Design review of an antibody Fv against a Paenibacillus transcriptional repressor

The target, a transcriptional repressor from Paenibacillus: MAQSDLNQALQHIRSKNIPLTPQRYALLEYLYTRDSYTTVKDICDALNERYPHINATSVYSSLHVFKQLGLVRELAVNDTFLRYEAAICS

The starting Fv, numbered sequentially along each chain: VH: QVQLVQSGAEVKKPGSSVKVSCKASGGSFSNSSVSWVRQAPGQGLEWMGRINLGRGKANYAQKFQGRVTITADKSTSTAYMELSSLRSEDTAVYYCAREDVEDDSSGDDIFEIVWGQGTAVTVSS VL: DIQMTQSPSSLSASVGDRVTITCRASQSGYSFLSWYQQKPGKAPKLLIYAGSFLASGVPSRFSGSGSGTDFTLTITSLQPEDFATYYCQQEGLRIDTFGQGTKVEIK

Modelled complex:
């Protein structure tokens, strides 16, 4: 299920001729293999060991792209805290 | 744009150590990772380990855990791989490969992987 | 560590043939999978990344597919310059693993 949803997301990106870097792939995989929404801080903490340039700015940039493609959903919590989750569900 | 130049060929005796260097020209040191991959004569590619240059943390394949140490020197933009307790089956060409996300951090990430020229290491008695 | 098993270990084909190489991971899960081409005396060259994305400058006759544990590299019209050894590589958060390689020989 999660792998099938991730594959659909990847094919969507490929169909748009948008390049996919390893760190953006890892971000999608992180979101699509979770059971719950998450934060930018958690994403940074999970991916920083592998990808040296991951920081809040690069994560926000990637999330913006994915949100515009319909691959990621942004959730507001009390107008102060943002959460993120995969948007494609099978 | 990034080029990797490795140290020269080495001949070593069993039981000794070898330290191979990989010097980068260009790219952001902190935005890179360097992997070490070896290839014995007539054999396939074998991943040894990787260092995250921004965090200074290395991870190793289980086969090499305890014998390999991967380090880096930011001031010289150089990564190192040291393999100890050498055996004849360690005879191989050792490659570094650097994964950079460079050149346009303003909104377009560009994936690039660059390989060094390889360093031949011969272990013989 | 995940093991990557390629098949076949070698194959012979004619110019114009469709060639298929497979790679199987020992464990299921998501990973960044790449395909490399290597010619004798040269460093490997990236062909495919993230399972199916074509690297810059790579001819469109190369394609990648698959997910989970089973991945495929396809060359739809083999050319003389495609004589090489091909490797899959799975990249994890901590460690990577190469397949054993597939040597493509021209008949």
């Amino acid at each position: 299920m999660a792998q099938s949803d991730l594959n659909q997301a990847l094919q969507h990106i490929r169909s748009k001729n948008i390049p996919l870097t390893p760190q953006r792939y890892a971000l999608l995989e992180y979101l699509y293999t979770r059971d719950s929404y998450t934060t930018v801080k958690d994403i940074c903490d999970a991916l920083n060991e592998r990808y040296p340039h991951i920081n809040a700015t690069s994560v926000y940039s990637s999330l913006h792209v994915f949100k515009q493609l319909g691959l990621v959903r942004e959730l507001a919590v009390n107008d102060t805290f943002l959460r993120y989750e995969a948007a494609i569900c099978s | 744009q990034v080029q990797l130049v490795q140290s020269g060929a080495e001949v070593k005796k069993p039981g000794s150590s070898v330290k191979v260097s990989c010097k980068a020209s260009g790219g952001s040191f902190s935005n890179s990772s360097v992997s070490w991959v070896r290839q014995a004569p007539g054999q396939g590619l074998e991943w040894m380990g990787r260092i995250n240059l921004g965090r200074g943390k290395a991870n190793y394949a289980q086969k090499f855990q305890g014998r390999v140490t991967i380090t880096a020197d930011k001031s010289t933009s150089t990564a190192y791989m040291e393999l100890s307790s050498l055996r004849s089956e360690d005879t191989a060409v050792y490659y570094c490969a650097r994964e950079d996300v460079e050149d346009d951090s303003s909104g377009d990430d560009i994936f690039e992987i660059v390989w060094g020229q390889g360093t031949a290491v011969t272990v013989s008695s | 560590d995940i093991q990557m098993t390629q098949s076949p270990s070698s194959l012979s084909a004619s110019v114009g043939d469709r060639v298929t190489i497979t790679c199987r991971a020992s464990q299921s899960g998501y990973s960044f999978l790449s395909w490399y081409q290597q010619k004798p005396g040269k460093a490997p060259k990236l062909l495919i990344y993230a399972g199916s994305f074509l690297a810059s400058g790579v001819p469109s006759r190369f394609s990648g597919s698959g997910s989970g544990t089973d991945f495929t590299l396809t060359i739809t019209s083999l050319q003389p310059e495609d004589f090489a050894t091909y490797y899959c590589q799975q990249e994890g958060l901590r460690i990577d693993t190469f397949g054993q390689g597939t040597k493509v020989e021209i008949k």

Nothing was measured in a laboratory; every structure and outcome here was a computed prediction.

Trial 1. The heavy-chain mutation was I to M at position 110, in CDR-H3, where the isoleucine only grazed target T21. Afterward, the binder was predicted to hold the target about as tightly as the reference, meaning the best design so far, here the starting Fv. Methionine found no stable contact, and heavy-chain F111 lost its packing on target T21. Position 110 probably contributed little directly, and the mutation was not kept.

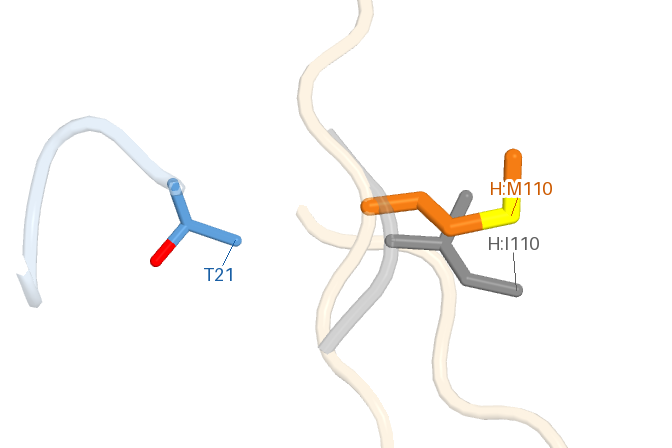
Heavy-chain I to M at position 110, with the old side chain in gray, the new one in orange and target T21 in blue. Each close-up shows one of several predicted models, with close polar atoms joined by dashes; the text follows the consensus of the predictions, so the two can differ.

Trial 2. Heavy-chain F111, also in CDR-H3, rested against target T21 and P22, and the mutation was F to S at position 111. In a word, predicted binding was worse. The binder could not be placed with confidence, so no new contacts could be read. A small polar side chain presumably could not replace an aromatic ring lying against proline. Phenylalanine stayed.

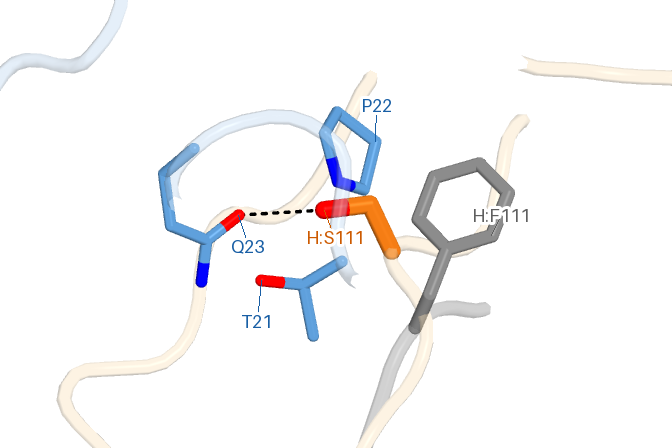
Heavy-chain F to S at position 111, with target T21, P22 and Q23.

Trial 3. The heavy-chain mutation was D to E at position 109, in CDR-H3. The aspartate touched target T21, hydrogen-bonded to Q23 and formed a salt bridge with R24. Predicted affinity increased, and this design became the reference. Glutamate kept the hydrogen bond and packed against target Q23 and R24, without the salt bridge. Elsewhere, heavy-chain D103 gained a hydrogen bond to target H53, while light-chain Y49 gained packing on target L20 and a bond to its backbone. The extra methylene may have let neighboring residues settle more favorably.

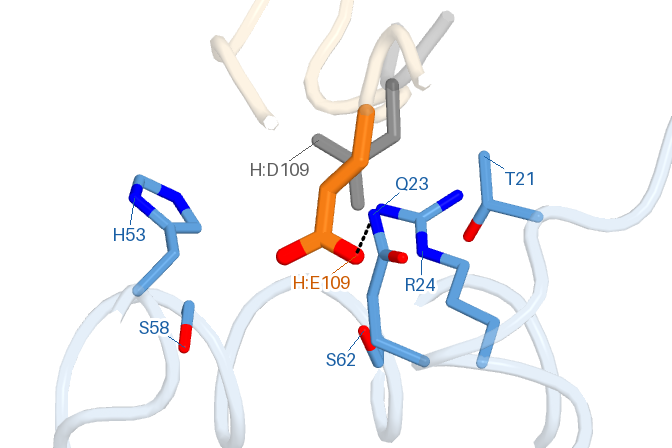
Heavy-chain D to E at position 109, with target residues including T21, Q23, R24 and H53.

Trial 4. Heavy-chain N52, in CDR-H2, hydrogen-bonded to the backbone of target N48 and E49 and lay against P52. The modelled mutation was N to K at position 52, and it appeared to impair binding severely. No reliable pose emerged, and it was dropped. Lysine probably could not reproduce the short amide's bonding geometry so close to the target backbone.

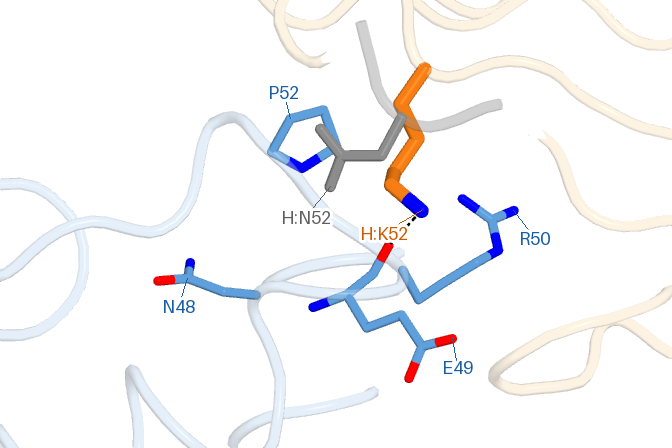
Heavy-chain N to K at position 52, with target N48, E49, R50 and P52.

Trial 5. The light-chain mutation was G to E at position 92, in CDR-L3, where glycine made only glancing contact with target R50. In silico, it lowered affinity, and glycine was retained. The glutamate remained marginal to that arginine and formed no salt bridge. Light-chain Y30 and E91 gained contacts with target E29 and Y51, respectively, but hydrogen bonds from heavy-chain D103 to target H53 and from the heavy-chain G107 backbone to target R24 disappeared. The cost may therefore have been indirect, passed on to CDR-H3.

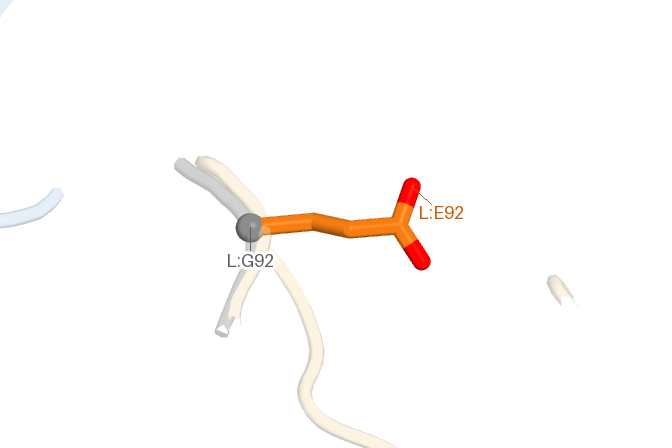
Light-chain G to E at position 92, with no target residue near enough to be drawn.

Trial 6. Light-chain A50, in CDR-L2, sat against target Y25. After the mutation of A to W at position 50, the binder was predicted to hold the target more loosely than the reference did. The pose shifted, with tryptophan lying on target T21, P22 and Q23. Some new contacts formed elsewhere, but heavy-chain N59 lost its hydrogen bond to target E49, and heavy-chain E99 its salt bridge with target R50. The indole was probably too bulky for the original arrangement, and alanine stayed.

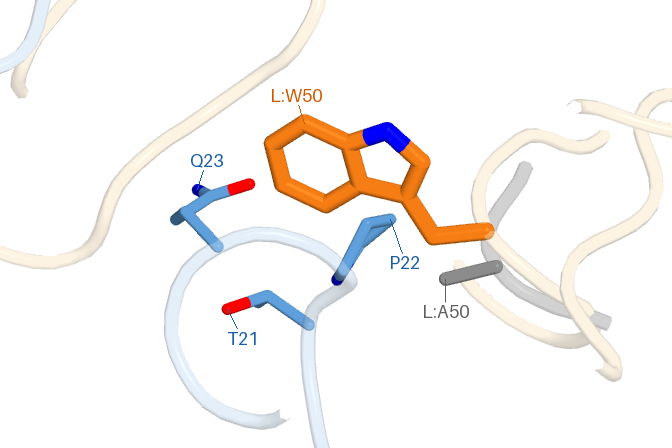
Light-chain A to W at position 50, with the old binder laid onto the new pose beside target T21, P22 and Q23.

Trial 7. The heavy-chain mutation was F to V at position 111, replacing the ring that contacted target T21 and P22. Put briefly, the binding prediction was far worse. No trustworthy placement was found, and the reference stood. Since both serine and valine fell short, hydrophobic character alone seemed insufficient; the site probably needed phenylalanine's reach or flat face.

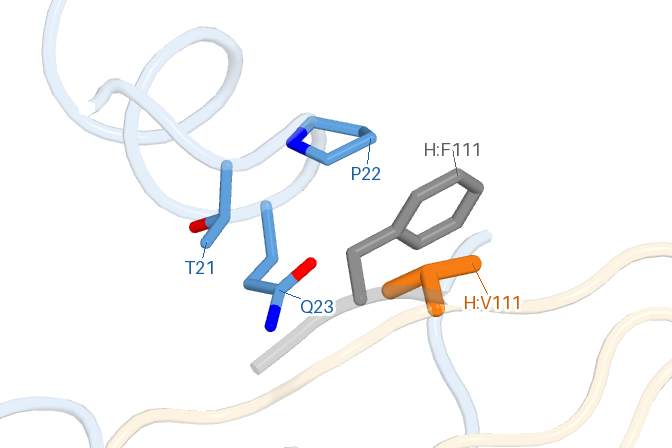
Heavy-chain F to V at position 111, with target T21, P22 and Q23.

Trial 8. Light-chain Y49, a framework residue, covered target L20, T21 and P22 and hydrogen-bonded to the L20 backbone. Following the mutation of Y to R at position 49, computed affinity decreased relative to the reference. Arginine retained only the packing on target P22 and brought its positive charge near target R50. Several heavy-chain contacts also vanished, including the bond from D103 to target H53. Lost ring packing and charge repulsion were both plausible causes, and the mutation was discarded.

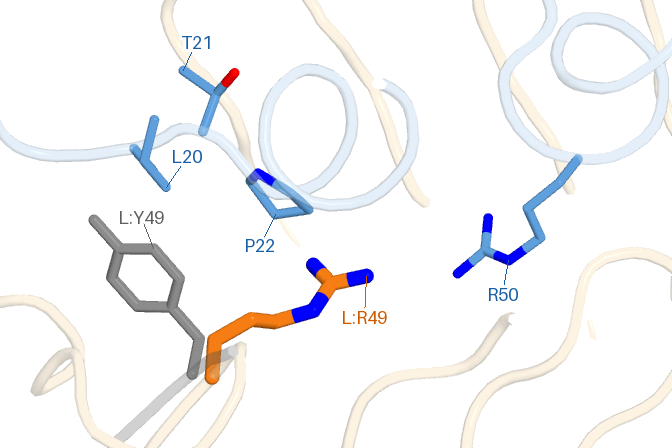
Light-chain Y to R at position 49, with target L20, T21, P22 and R50.

Trial 9. This trial modelled light-chain Y to W at position 49, replacing the same tyrosine on target L20, T21 and P22. It appeared to enhance predicted binding and became the reference. Tryptophan covered all three residues and reached target Y25, though without the backbone hydrogen bond. Heavy-chain E109 gained a hydrogen bond to target H53, and light-chain Y30 and F53 gained packing on target E29 and Y25, respectively, while heavy-chain G107 lost its bond to target R24. Taken with the arginine result, this suggested that broad aromatic coverage mattered more than tyrosine's hydrogen bond.

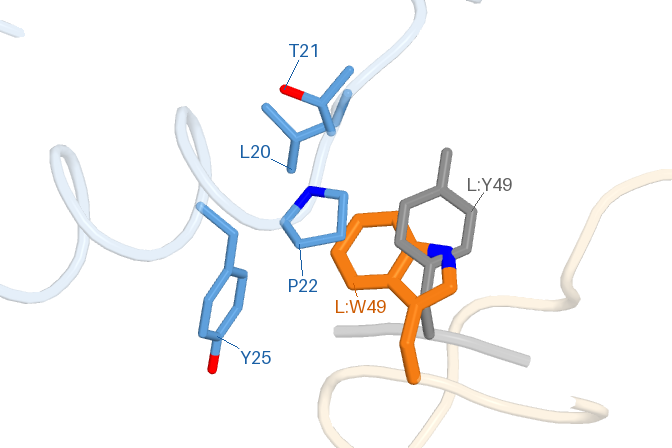
Light-chain Y to W at position 49, with target L20, T21, P22 and Y25.

Trial 10. The light-chain mutation was R to I at position 94, in CDR-L3, where arginine lay against target E49 and formed a salt bridge with it. In silico, affinity was essentially unaltered, and arginine remained. Isoleucine only brushed that glutamate. The salt bridge apparently added little, perhaps because the heavy chain also engaged target E49.

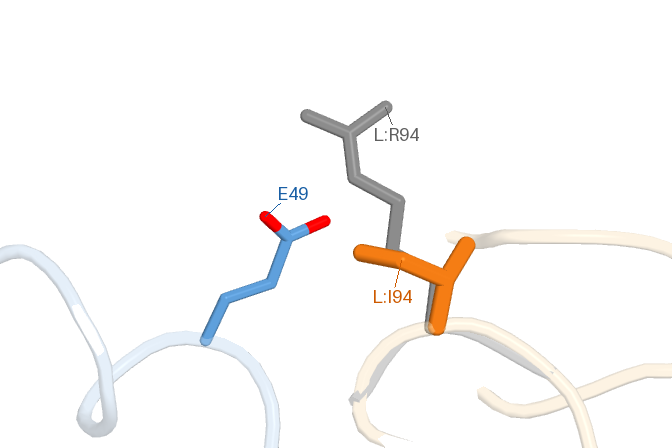
Light-chain R to I at position 94, with target E49.

Trial 11. Heavy-chain N31, in CDR-H1, leaned on target H53. After the mutation of N to I at position 31, the binder was expected to grip the target more loosely than the reference did. Isoleucine still touched the histidine, but heavy-chain E109 lost both its hydrogen bond and its packing there, and picked up contact with target T21. The branched, nonpolar side chain may have disturbed the polar arrangement around target H53. It was not carried forward.

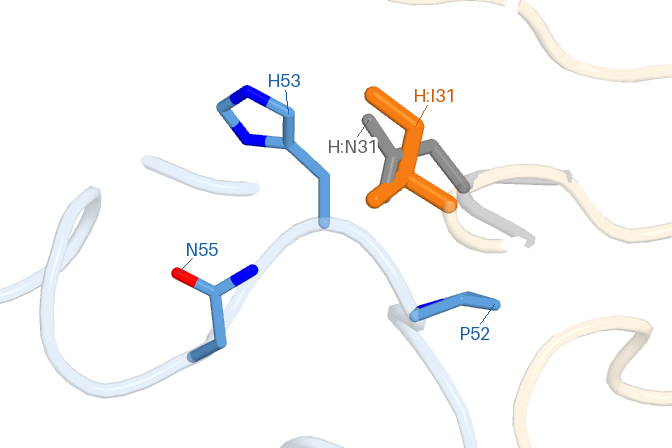
Heavy-chain N to I at position 31, with target P52, H53 and N55.

Trial 12. The heavy-chain mutation was N to S at position 52, replacing the amide that bonded to the target backbone at N48 and E49 and touched P52. The predicted effect on binding, in short, was much worse. The complex had no dependable pose, and asparagine stayed. With both a longer and a shorter polar residue disfavored, the site likely depended on asparagine's particular length and bonding pattern.

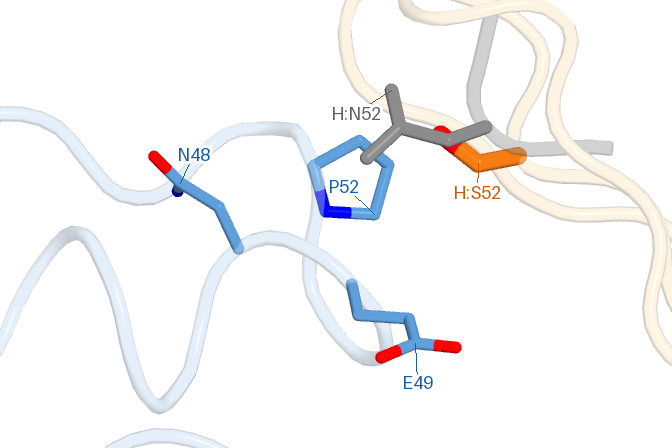
Heavy-chain N to S at position 52, with target N48, E49 and P52.

Trial 13. Heavy-chain S30, in CDR-H1, scarcely reached target P52. Following the mutation of S to G at position 30, predicted affinity was roughly maintained. Glycine was just as peripheral, and light-chain Y30 lost its packing on target E29. The serine side chain probably did little at this edge of the interface, and the reference was unchanged.

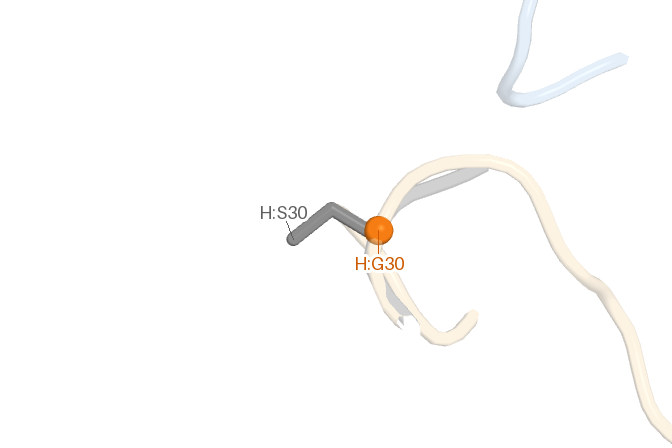
Heavy-chain S to G at position 30, with no target residue near enough to be drawn.

Trial 14. Light-chain Y30, in CDR-L1, rested against target E29. The modelled mutation was Y to R at position 30, and it appeared to strengthen binding, making this design the reference. Arginine preserved the packing, added a salt bridge with target E29 and hydrogen-bonded to target Y51. Light-chain L93 gained packing on target R50, while light-chain R94 lost its packing on target E49. The new arginine also lay near the like-charged target R50, but its polar partners seemingly outweighed any repulsion.

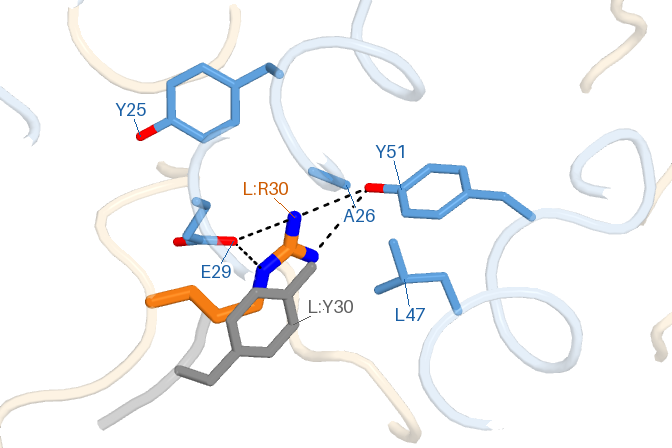
Light-chain Y to R at position 30, with target Y25, A26, E29, L47 and Y51.

Trial 15. Light-chain R to I at position 94 was tried on the updated reference, where the arginine still formed a salt bridge with target E49. In silico, the mutation left affinity about the same, and it was not adopted. Isoleucine again hardly met the glutamate, suggesting that this salt bridge was dispensable in both backgrounds.

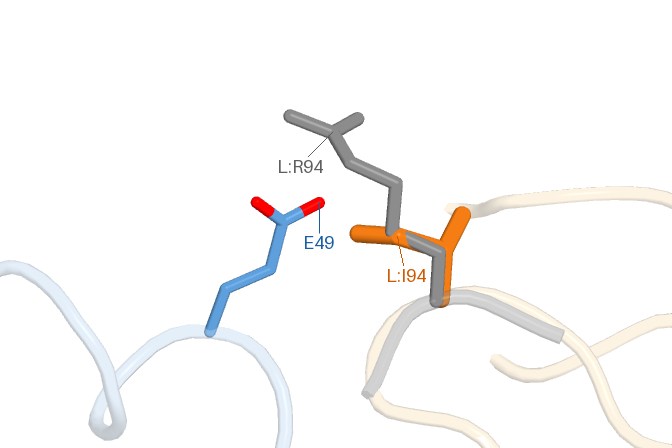
Light-chain R to I at position 94, beside target E49.

The best design overall came from trial 14 and carried heavy-chain D to E at position 109, light-chain Y to W at position 49 and light-chain Y to R at position 30. It was predicted to bind far better than the starting Fv, with moderate confidence in its modelled interface.

Its sequence: VH: QVQLVQSGAEVKKPGSSVKVSCKASGGSFSNSSVSWVRQAPGQGLEWMGRINLGRGKANYAQKFQGRVTITADKSTSTAYMELSSLRSEDTAVYYCAREDVEDDSSGDEIFEIVWGQGTAVTVSS VL: DIQMTQSPSSLSASVGDRVTITCRASQSGRSFLSWYQQKPGKAPKLLIWAGSFLASGVPSRFSGSGSGTDFTLTITSLQPEDFATYYCQQEGLRIDTFGQGTKVEIK

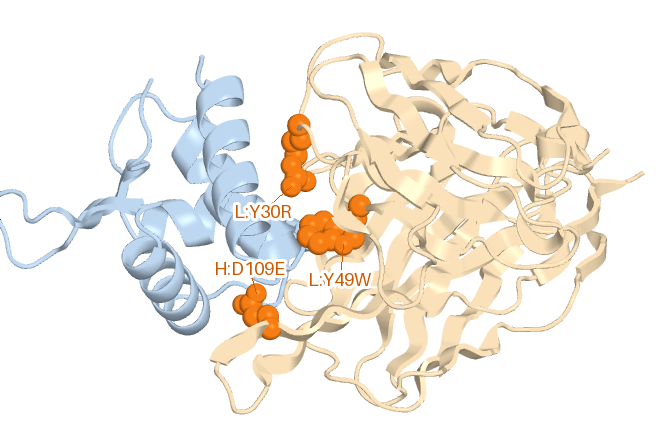
The whole final complex, with the target in pale blue, the binder in pale orange and side chains that differ from the start as orange spheres.

The predictions favored aromatic coverage of target L20, T21, P22 and Y25. Tryptophan suited light-chain position 49, and phenylalanine suited heavy-chain position 111. Light-chain F32 and F53 also lined this patch, although neither was varied.

On the polar surfaces, the predictions favored closely matched length and charge: asparagine at heavy-chain position 52 against the backbone of target N48 and E49, glutamate at heavy-chain position 109 reaching target Q23 and H53, and arginine at light-chain position 30 pairing with target E29 and Y51. Heavy-chain E99 and light-chain E91 formed salt bridges with target R50, but their importance was untested. Heavy-chain positions 30 and 110 and light-chain position 94 tolerated the replacements tried, without predicted gain.

The changes to avoid, according to the predictions, were shrinking heavy-chain F111, exchanging heavy-chain N52 for lysine or serine, and putting isoleucine at heavy-chain position 31. On the light chain, they were arginine at position 49, and tryptophan or glutamate in place of the small A50 and G92, respectively.